# Side-chain replacements in a minibinder for a DUF1798 protein

A methionine flanked by aromatic side chains marks this largely helical site, which also offers both acidic and basic residues. The target is a DUF1798 domain-containing protein from Bacilli, and the binder is an 81-residue miniprotein that meets it with two helices.

Target sequence: MNNVHQLTKRLKKILNELCVRYHNSDPPENKRDPQYFSYVKEVTAPIFSLLDEWEQACLLAIENRSINVFPAQIQSTKENMELIIMHSYYIDIRKKRYMSYIQSIEFVFNQIMDH

Starting binder: QNPLYDPLNLFKKILSSRQKRLGEYKAALAAAPGGSPLAKTLRKAIKKLTGLIVDVKDDVANTKKDAAAMDKDIAAQEANN

Nothing here has been tested at the bench: the structures and all effects on binding are computed predictions. Every replacement is in the binder, and each variant is built from and compared with the reference, meaning the best design so far.

## Arginine 18 to lysine and arginine 21 to leucine

Both arginines, on the binder's first helix, form salt bridges with target Glu79. Arg18 also hydrogen-bonds to target Asn80, and Arg21 to target Gln75. The variant comes out far behind in the prediction.

The binder adopts a different pose, with Lys18 hydrogen-bonding to target Ser76 and Asn80, and Leu21 lying against target Ala72 and Gln73. Losing both bridges to Glu79 is the likely cost, though the blame cannot be divided.

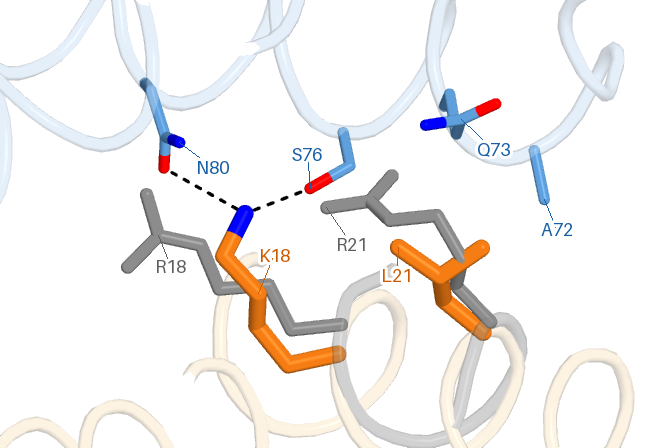
Arginine 18 to lysine and arginine 21 to leucine near target Ala72, Gln73, Ser76 and Asn80, with the old binder laid onto the new pose (old side chains gray, new ones orange, target residues blue). Each close-up shows one of several predicted models, with close polar atoms joined by dashes; a bond that most other predictions lack is treated as absent in the text.

## Leucine 10 to aspartate

Binder Leu10, on the first helix, rests against target Glu82 and Met86. The modelled interface deteriorates sharply, and no reliable pose emerges. Aspartate probably removes useful nonpolar surface while putting a negative charge beside Glu82.

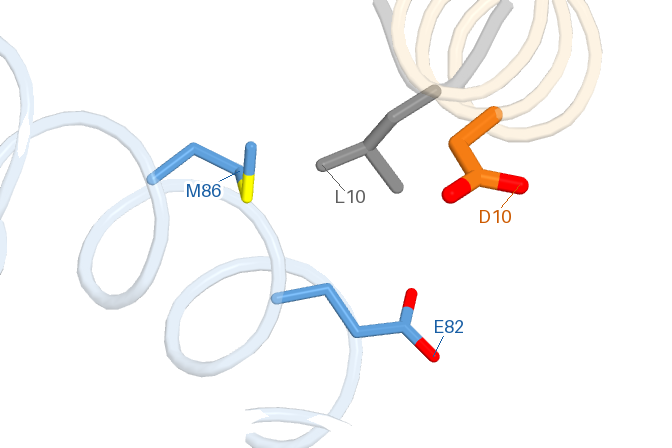
Leucine 10 to aspartate, with target Glu82 and Met86.

## Isoleucine 14 to tyrosine

One turn along, binder Ile14 packs against target Glu79 and Leu83. Tyrosine here is predicted to destabilize the complex severely. The binder cannot be placed with confidence, perhaps because the long, rigid ring does not fit where a compact branched side chain does.

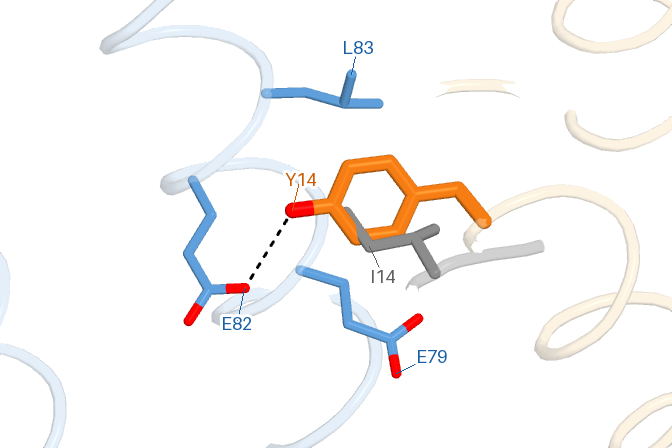
Isoleucine 14 to tyrosine, with target Glu79, Glu82 and Leu83.

## Serine 17 to arginine and arginine 21 to alanine

Binder Ser17 hydrogen-bonds to target Gln75 and Glu79, the same residues Arg21 engages. This pair comes out behind in the prediction.

Arg17 forms its own salt bridge with Glu79, but Ala21 makes no lasting contact. The pose shifts, rearranging the contacts of binder Leu4, Tyr5 and Asp6. Moving the charge by a turn apparently fails to make up for the original hydrogen-bond network.

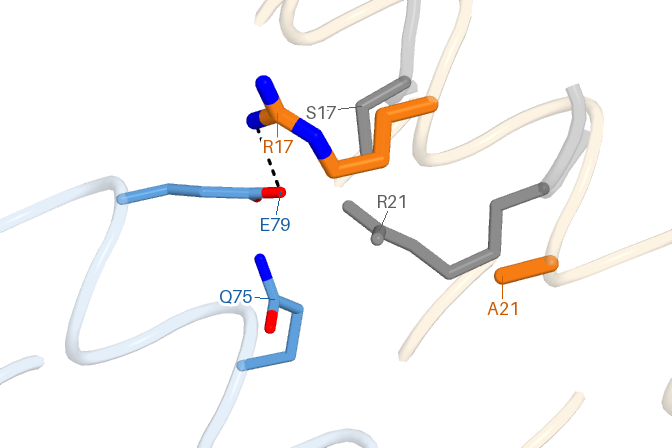
Serine 17 to arginine and arginine 21 to alanine, with target Gln75 and Glu79.

## Alanine 67 to leucine

Binder Ala67, on the second helix, touches Arg32 in a target loop. The prediction is essentially unchanged. Leucine touches the same arginine and finds no new partner, so its extra bulk seems to offer little. Ala67 stays.

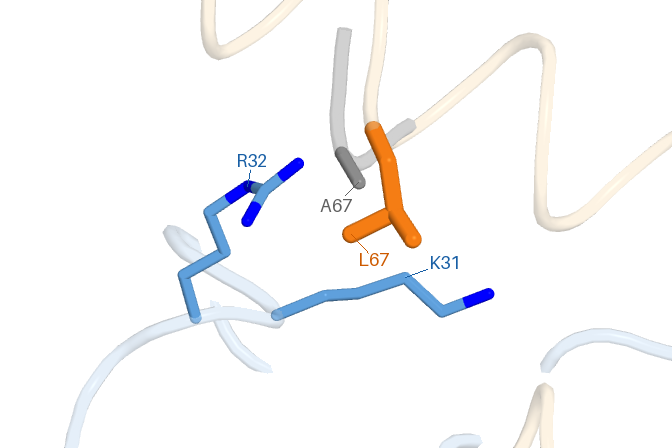
Alanine 67 to leucine, with target Lys31 and Arg32.

## Phenylalanine 11 to tyrosine

The ring of binder Phe11 sits against target Leu83, Met86 and His87. With tyrosine, the modelled interface improves, and this variant becomes the reference.

Tyr11 keeps that packing and adds hydrogen bonds to target His87 and Asp92, although binder Asp59 loses its bond to His87. The gain plausibly comes from offering a hydroxyl to polar neighbours without giving up the ring.

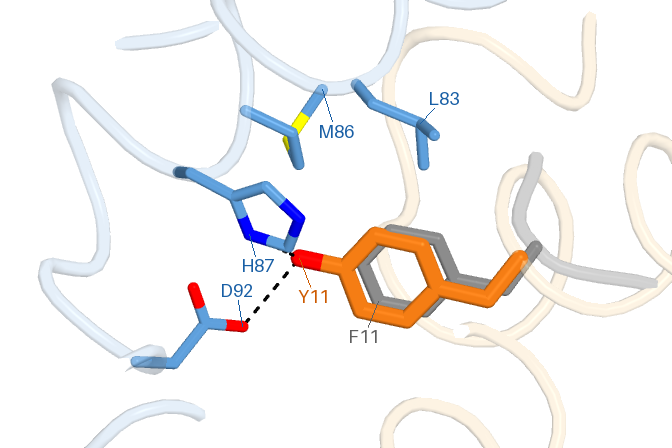
Phenylalanine 11 to tyrosine, with target Leu83, Met86, His87 and Asp92.

## Tyrosine 5 to phenylalanine and leucine 10 to phenylalanine

In the reference, binder Tyr5 lies against target Phe37, Lys41, Ala45 and Phe48, while Leu10 meets target Glu82 and Met86. Together the replacements put the variant far behind in the prediction, without a trustworthy pose. One removes a hydroxyl and the other adds bulk, and this variant alone cannot say which matters.

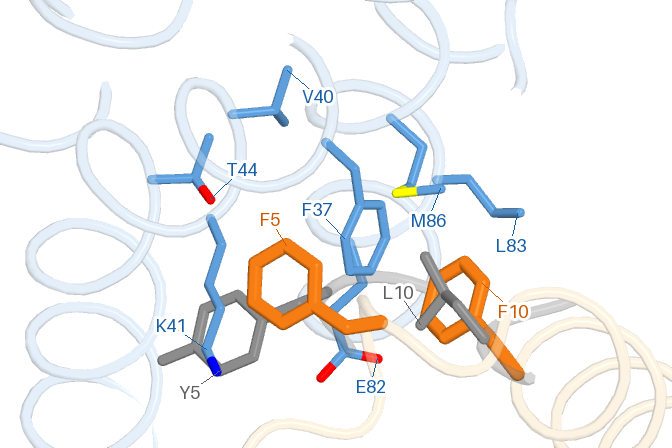
Tyrosine 5 and leucine 10 each to phenylalanine, with target residues including Phe37, Lys41, Glu82 and Met86.

## Aspartate 55 to serine and aspartate 71 to tyrosine

These second-helix aspartates form salt bridges, Asp55 with target Arg97 and Asp71 with target Arg32. Replacing both is predicted to destabilize the complex.

Ser55 only grazes target Arg97 and Tyr101, Tyr71 has no stable partner, and binder Tyr11 loses its hydrogen bonds. The missing charge pairs are a reasonable explanation, but neither is tested alone.

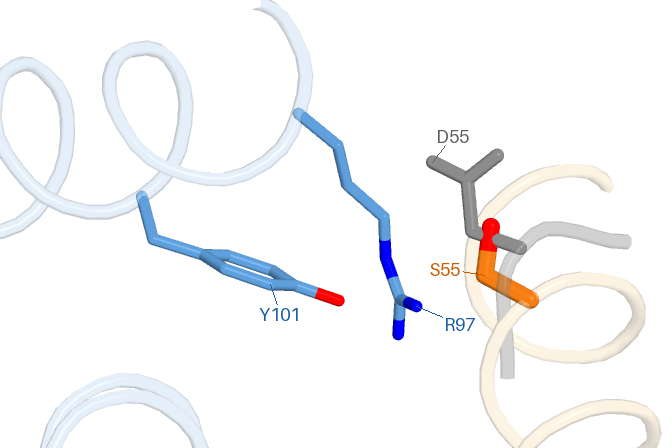
Aspartate 55 to serine, with target Arg97 and Tyr101.

## Aspartate 6 to glutamate and leucine 10 to phenylalanine

Binder Asp6 just brushes target Phe37, and Leu10 still rests on target Glu82 and Met86. The variant comes out ahead in the prediction, and both replacements are carried forward.

The longer Glu6 packs against target Phe37 and Lys41 and forms a salt bridge with the lysine. Phe10 keeps leucine's partners and also reaches target Phe48, while binder Leu4 and Tyr5 give up some earlier contacts. Either replacement could supply the gain. Since Phe10 is accommodated here, its earlier setback may trace to Phe5 or to that particular combination.

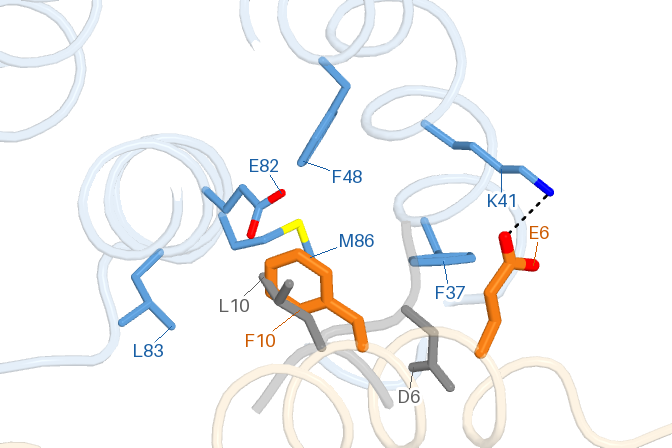
Aspartate 6 to glutamate and leucine 10 to phenylalanine, with target residues including Phe37, Lys41, Phe48 and Met86.

## Phenylalanine 10 to tyrosine and alanine 69 to glycine

Binder Phe10 sits among target Phe48, Glu82 and Met86, whereas Ala69 has only a glancing contact with target Arg32. A large deterioration of the modelled interface follows, leaving no dependable pose. The hydroxyl may be hard to bury at position 10, or glycine may loosen the second helix, and both could apply.

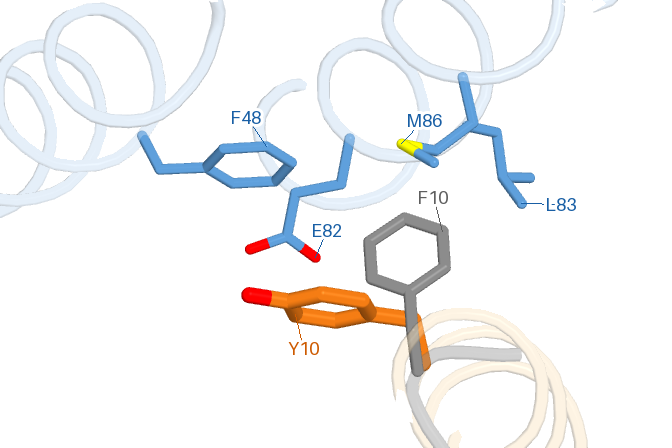
Phenylalanine 10 to tyrosine, with target Phe48, Glu82, Leu83 and Met86.

## Tyrosine 11 to alanine

In the current reference, binder Tyr11 packs against target Leu83 and His87. Cutting it back to alanine is predicted to destabilize the complex greatly, and the binder's position becomes uncertain. A methyl group presumably leaves a gap where the ring covered the target helix.

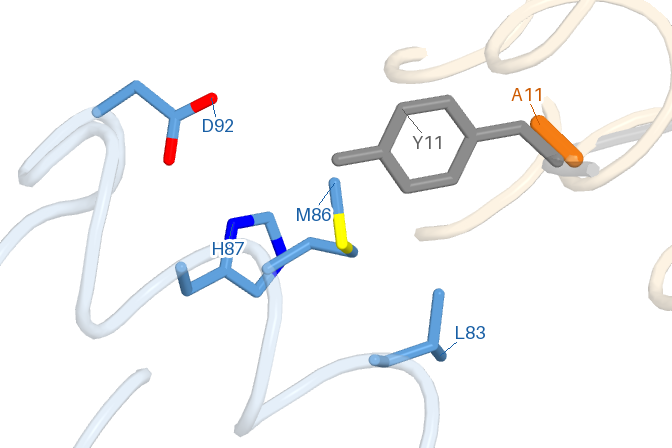
Tyrosine 11 to alanine, with target Leu83, Met86, His87 and Asp92.

## Proline 7 to tryptophan

Binder Pro7, early in the first helix, touches only target Phe37. Tryptophan is predicted to stabilize the complex, making this the new reference.

Trp7 spreads across target Phe37, Val40, Lys41, Met86 and Tyr90, and hydrogen-bonds to Tyr90. Farther away, binder Lys48 gains a hydrogen bond to target Ser104. The indole probably fills a mostly nonpolar space that proline was too small to occupy.

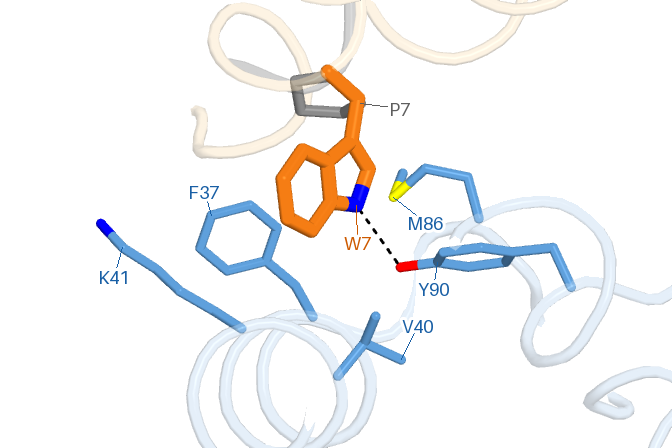
Proline 7 to tryptophan, with target Phe37, Val40, Lys41, Met86 and Tyr90.

## Tyrosine 11 to asparagine

Alongside Trp7, binder Tyr11 contacts target Leu83, Met86 and His87. The asparagine variant falls behind in the prediction.

Asn11 scarcely reaches Leu83. Binder Trp7 also loses target Val40, and binder Asp59 loses the hydrogen bond to His87 that it has in this reference. As with alanine, the missing ring is the likely problem, and a small polar group does not substitute for it.

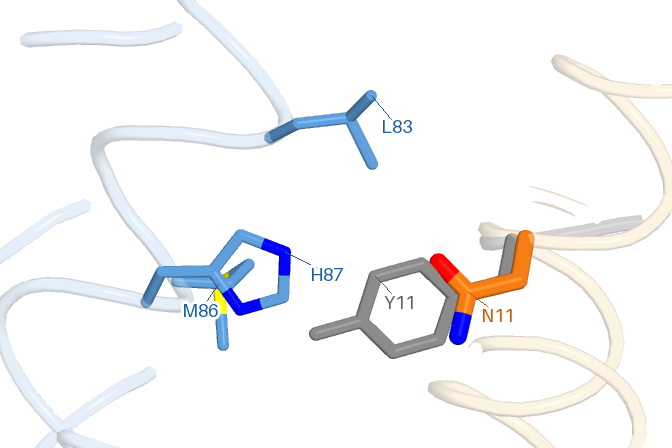
Tyrosine 11 to asparagine, with target Leu83, Met86 and His87.

## Alanine 69 to arginine

Binder Ala69 now lies against target Arg32. The variant draws level in the prediction, so the reference stands. Arg69 keeps the contact while bringing like charges close together. Long side chains can turn their charged tips toward solvent, which may explain the tolerance.

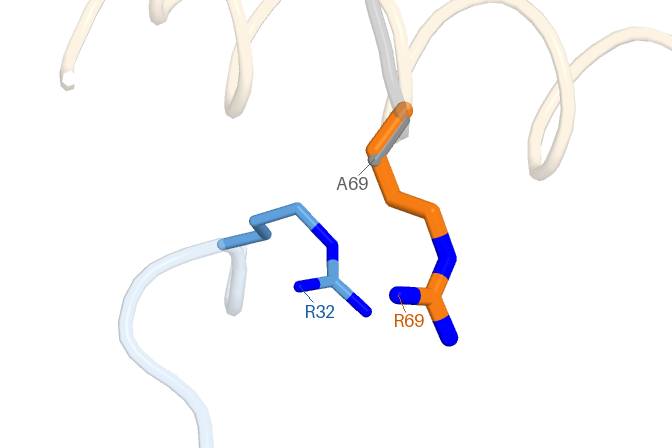
Alanine 69 to arginine, with target Arg32.

## Aspartate 66 to lysine

Binder Asp66 forms a salt bridge with target Lys31 and packs against target Arg32. Reversing its charge makes the modelled interface deteriorate drastically, with no convincing pose. Unlike Arg69, this replacement removes a salt bridge as well as adding positive charge by the basic loop, which likely accounts for the difference.

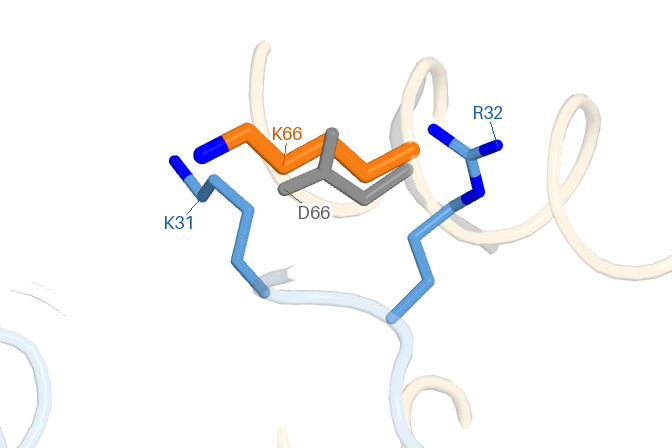
Aspartate 66 to lysine near target Lys31 and Arg32, with the variant laid onto the earlier design's pose.

## Leucine 52 to phenylalanine

On the second helix, binder Leu52 makes slight contact with target Tyr101. The modelled interface holds steady, and Leu52 is retained. Phe52 does pack against Tyr101, and binder Tyr25 and Val56 pick up target Ala72 and Leu83, respectively. The contacts do not explain why this brings no gain.

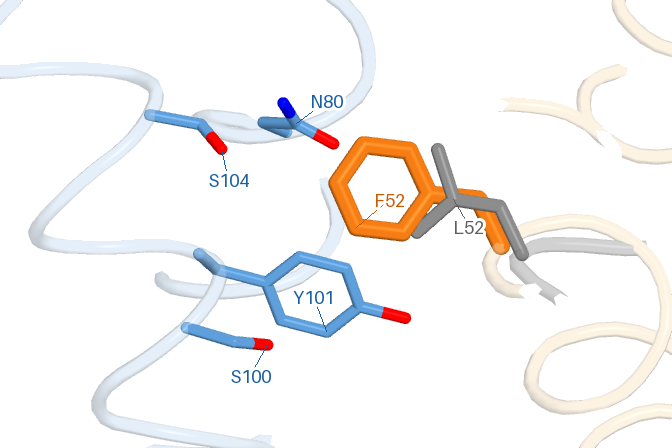
Leucine 52 to phenylalanine, with target Asn80, Ser100, Tyr101 and Ser104.

## Proline 3 to isoleucine and aspartate 55 to alanine

Binder Pro3 touches target Phe37, and Asp55 both packs against and forms a salt bridge with target Arg97. In the prediction, the variant comes out behind.

Ile3 reaches target Pro34 as well as Phe37, while Ala55 keeps the packing but not the bridge. Binder Glu6 and Trp7 lose their packing against target Lys41, and Trp7 also loses Val40. Both variants lacking Asp55 fall behind, suggesting its charge matters, though each carries another replacement.

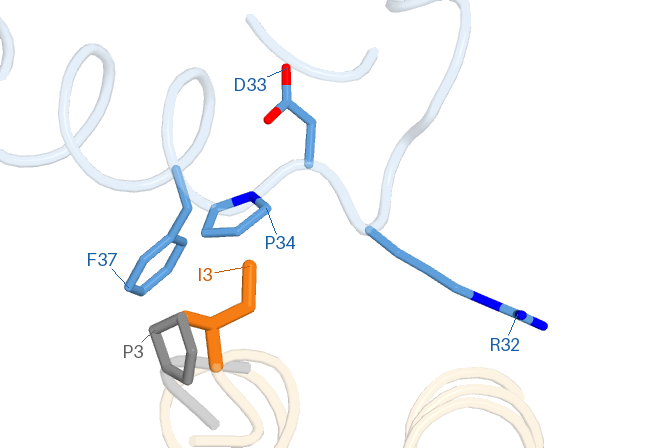
Proline 3 to isoleucine, with target Arg32, Asp33, Pro34 and Phe37.

## Alanine 69 to valine and aspartate 73 to tryptophan

Both binder residues meet target Arg32, Ala69 by packing and Asp73 through a salt bridge. The complex is predicted to be about as stable as before, and neither replacement is kept.

Val69 preserves the packing, but Trp73 finds no consistent contact. Binder Asp66 gains a salt bridge with Arg32, perhaps compensating for the one lost.

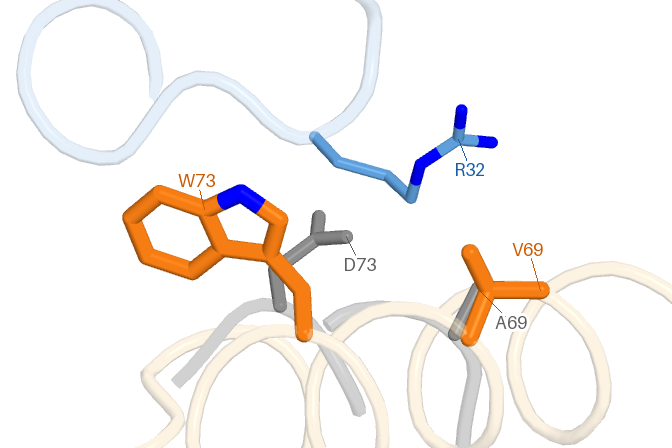
Alanine 69 to valine and aspartate 73 to tryptophan, with target Arg32.

## Aspartate 73 to glutamate

This replacement lengthens the binder acid that pairs with target Arg32. The variant comes out neither ahead nor behind in the prediction, so Asp73 remains. Glu73 forms the same salt bridge, and the flexible arginine can probably accommodate either length.

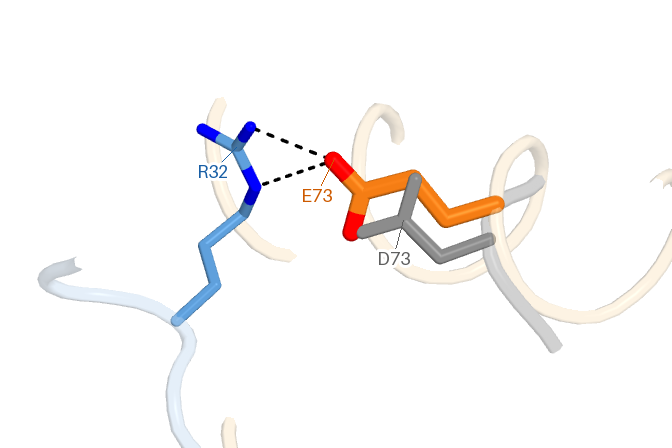
Aspartate 73 to glutamate, with target Arg32.

## The resulting design

The best design overall is the Trp7 variant, which also carries Glu6, Phe10 and Tyr11. It comes out far ahead of the starting binder in the prediction, and its interface is modelled with confidence.

Final binder: QNPLYEWLNFYKKILSSRQKRLGEYKAALAAAPGGSPLAKTLRKAIKKLTGLIVDVKDDVANTKKDAAAMDKDIAAQEANN

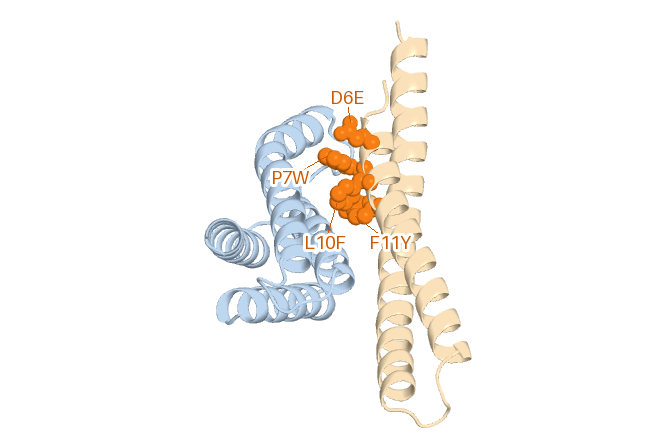
The whole final complex, with the target pale blue, the binder pale orange and the side chains that differ from the start as orange spheres.

## What this target wants from a binder

The predictions favor aromatic side chains on the binder's first helix around target Met86. Position 7 suits tryptophan, reaching from target Phe37 to Tyr90, and position 10 suits phenylalanine beside target Phe48, at least when accompanied by Glu6 facing target Lys41. Position 11 favors a ring over target Leu83 and His87, preferably tyrosine. Its hydrogen bonds are absent from the final model, so packing appears to be its more dependable role. The compact isoleucine is favored at position 14.

Around this core, the predictions favor complementary polar groups: binder Ser17, Arg18 and Arg21 toward target Glu79, Asp55 and the untested Asp59 toward target Arg97, and Asp66 toward target Lys31. Binder positions 52, 67, 69 and 73 tolerate some replacements without gaining from them.

The clearest things to avoid, by these predictions, are aspartate at binder position 10, small side chains at 11, tyrosine at 14 and lysine at 66. Phe5, Tyr10 and Gly69 in the binder also deserve caution, although each was tried only alongside another replacement.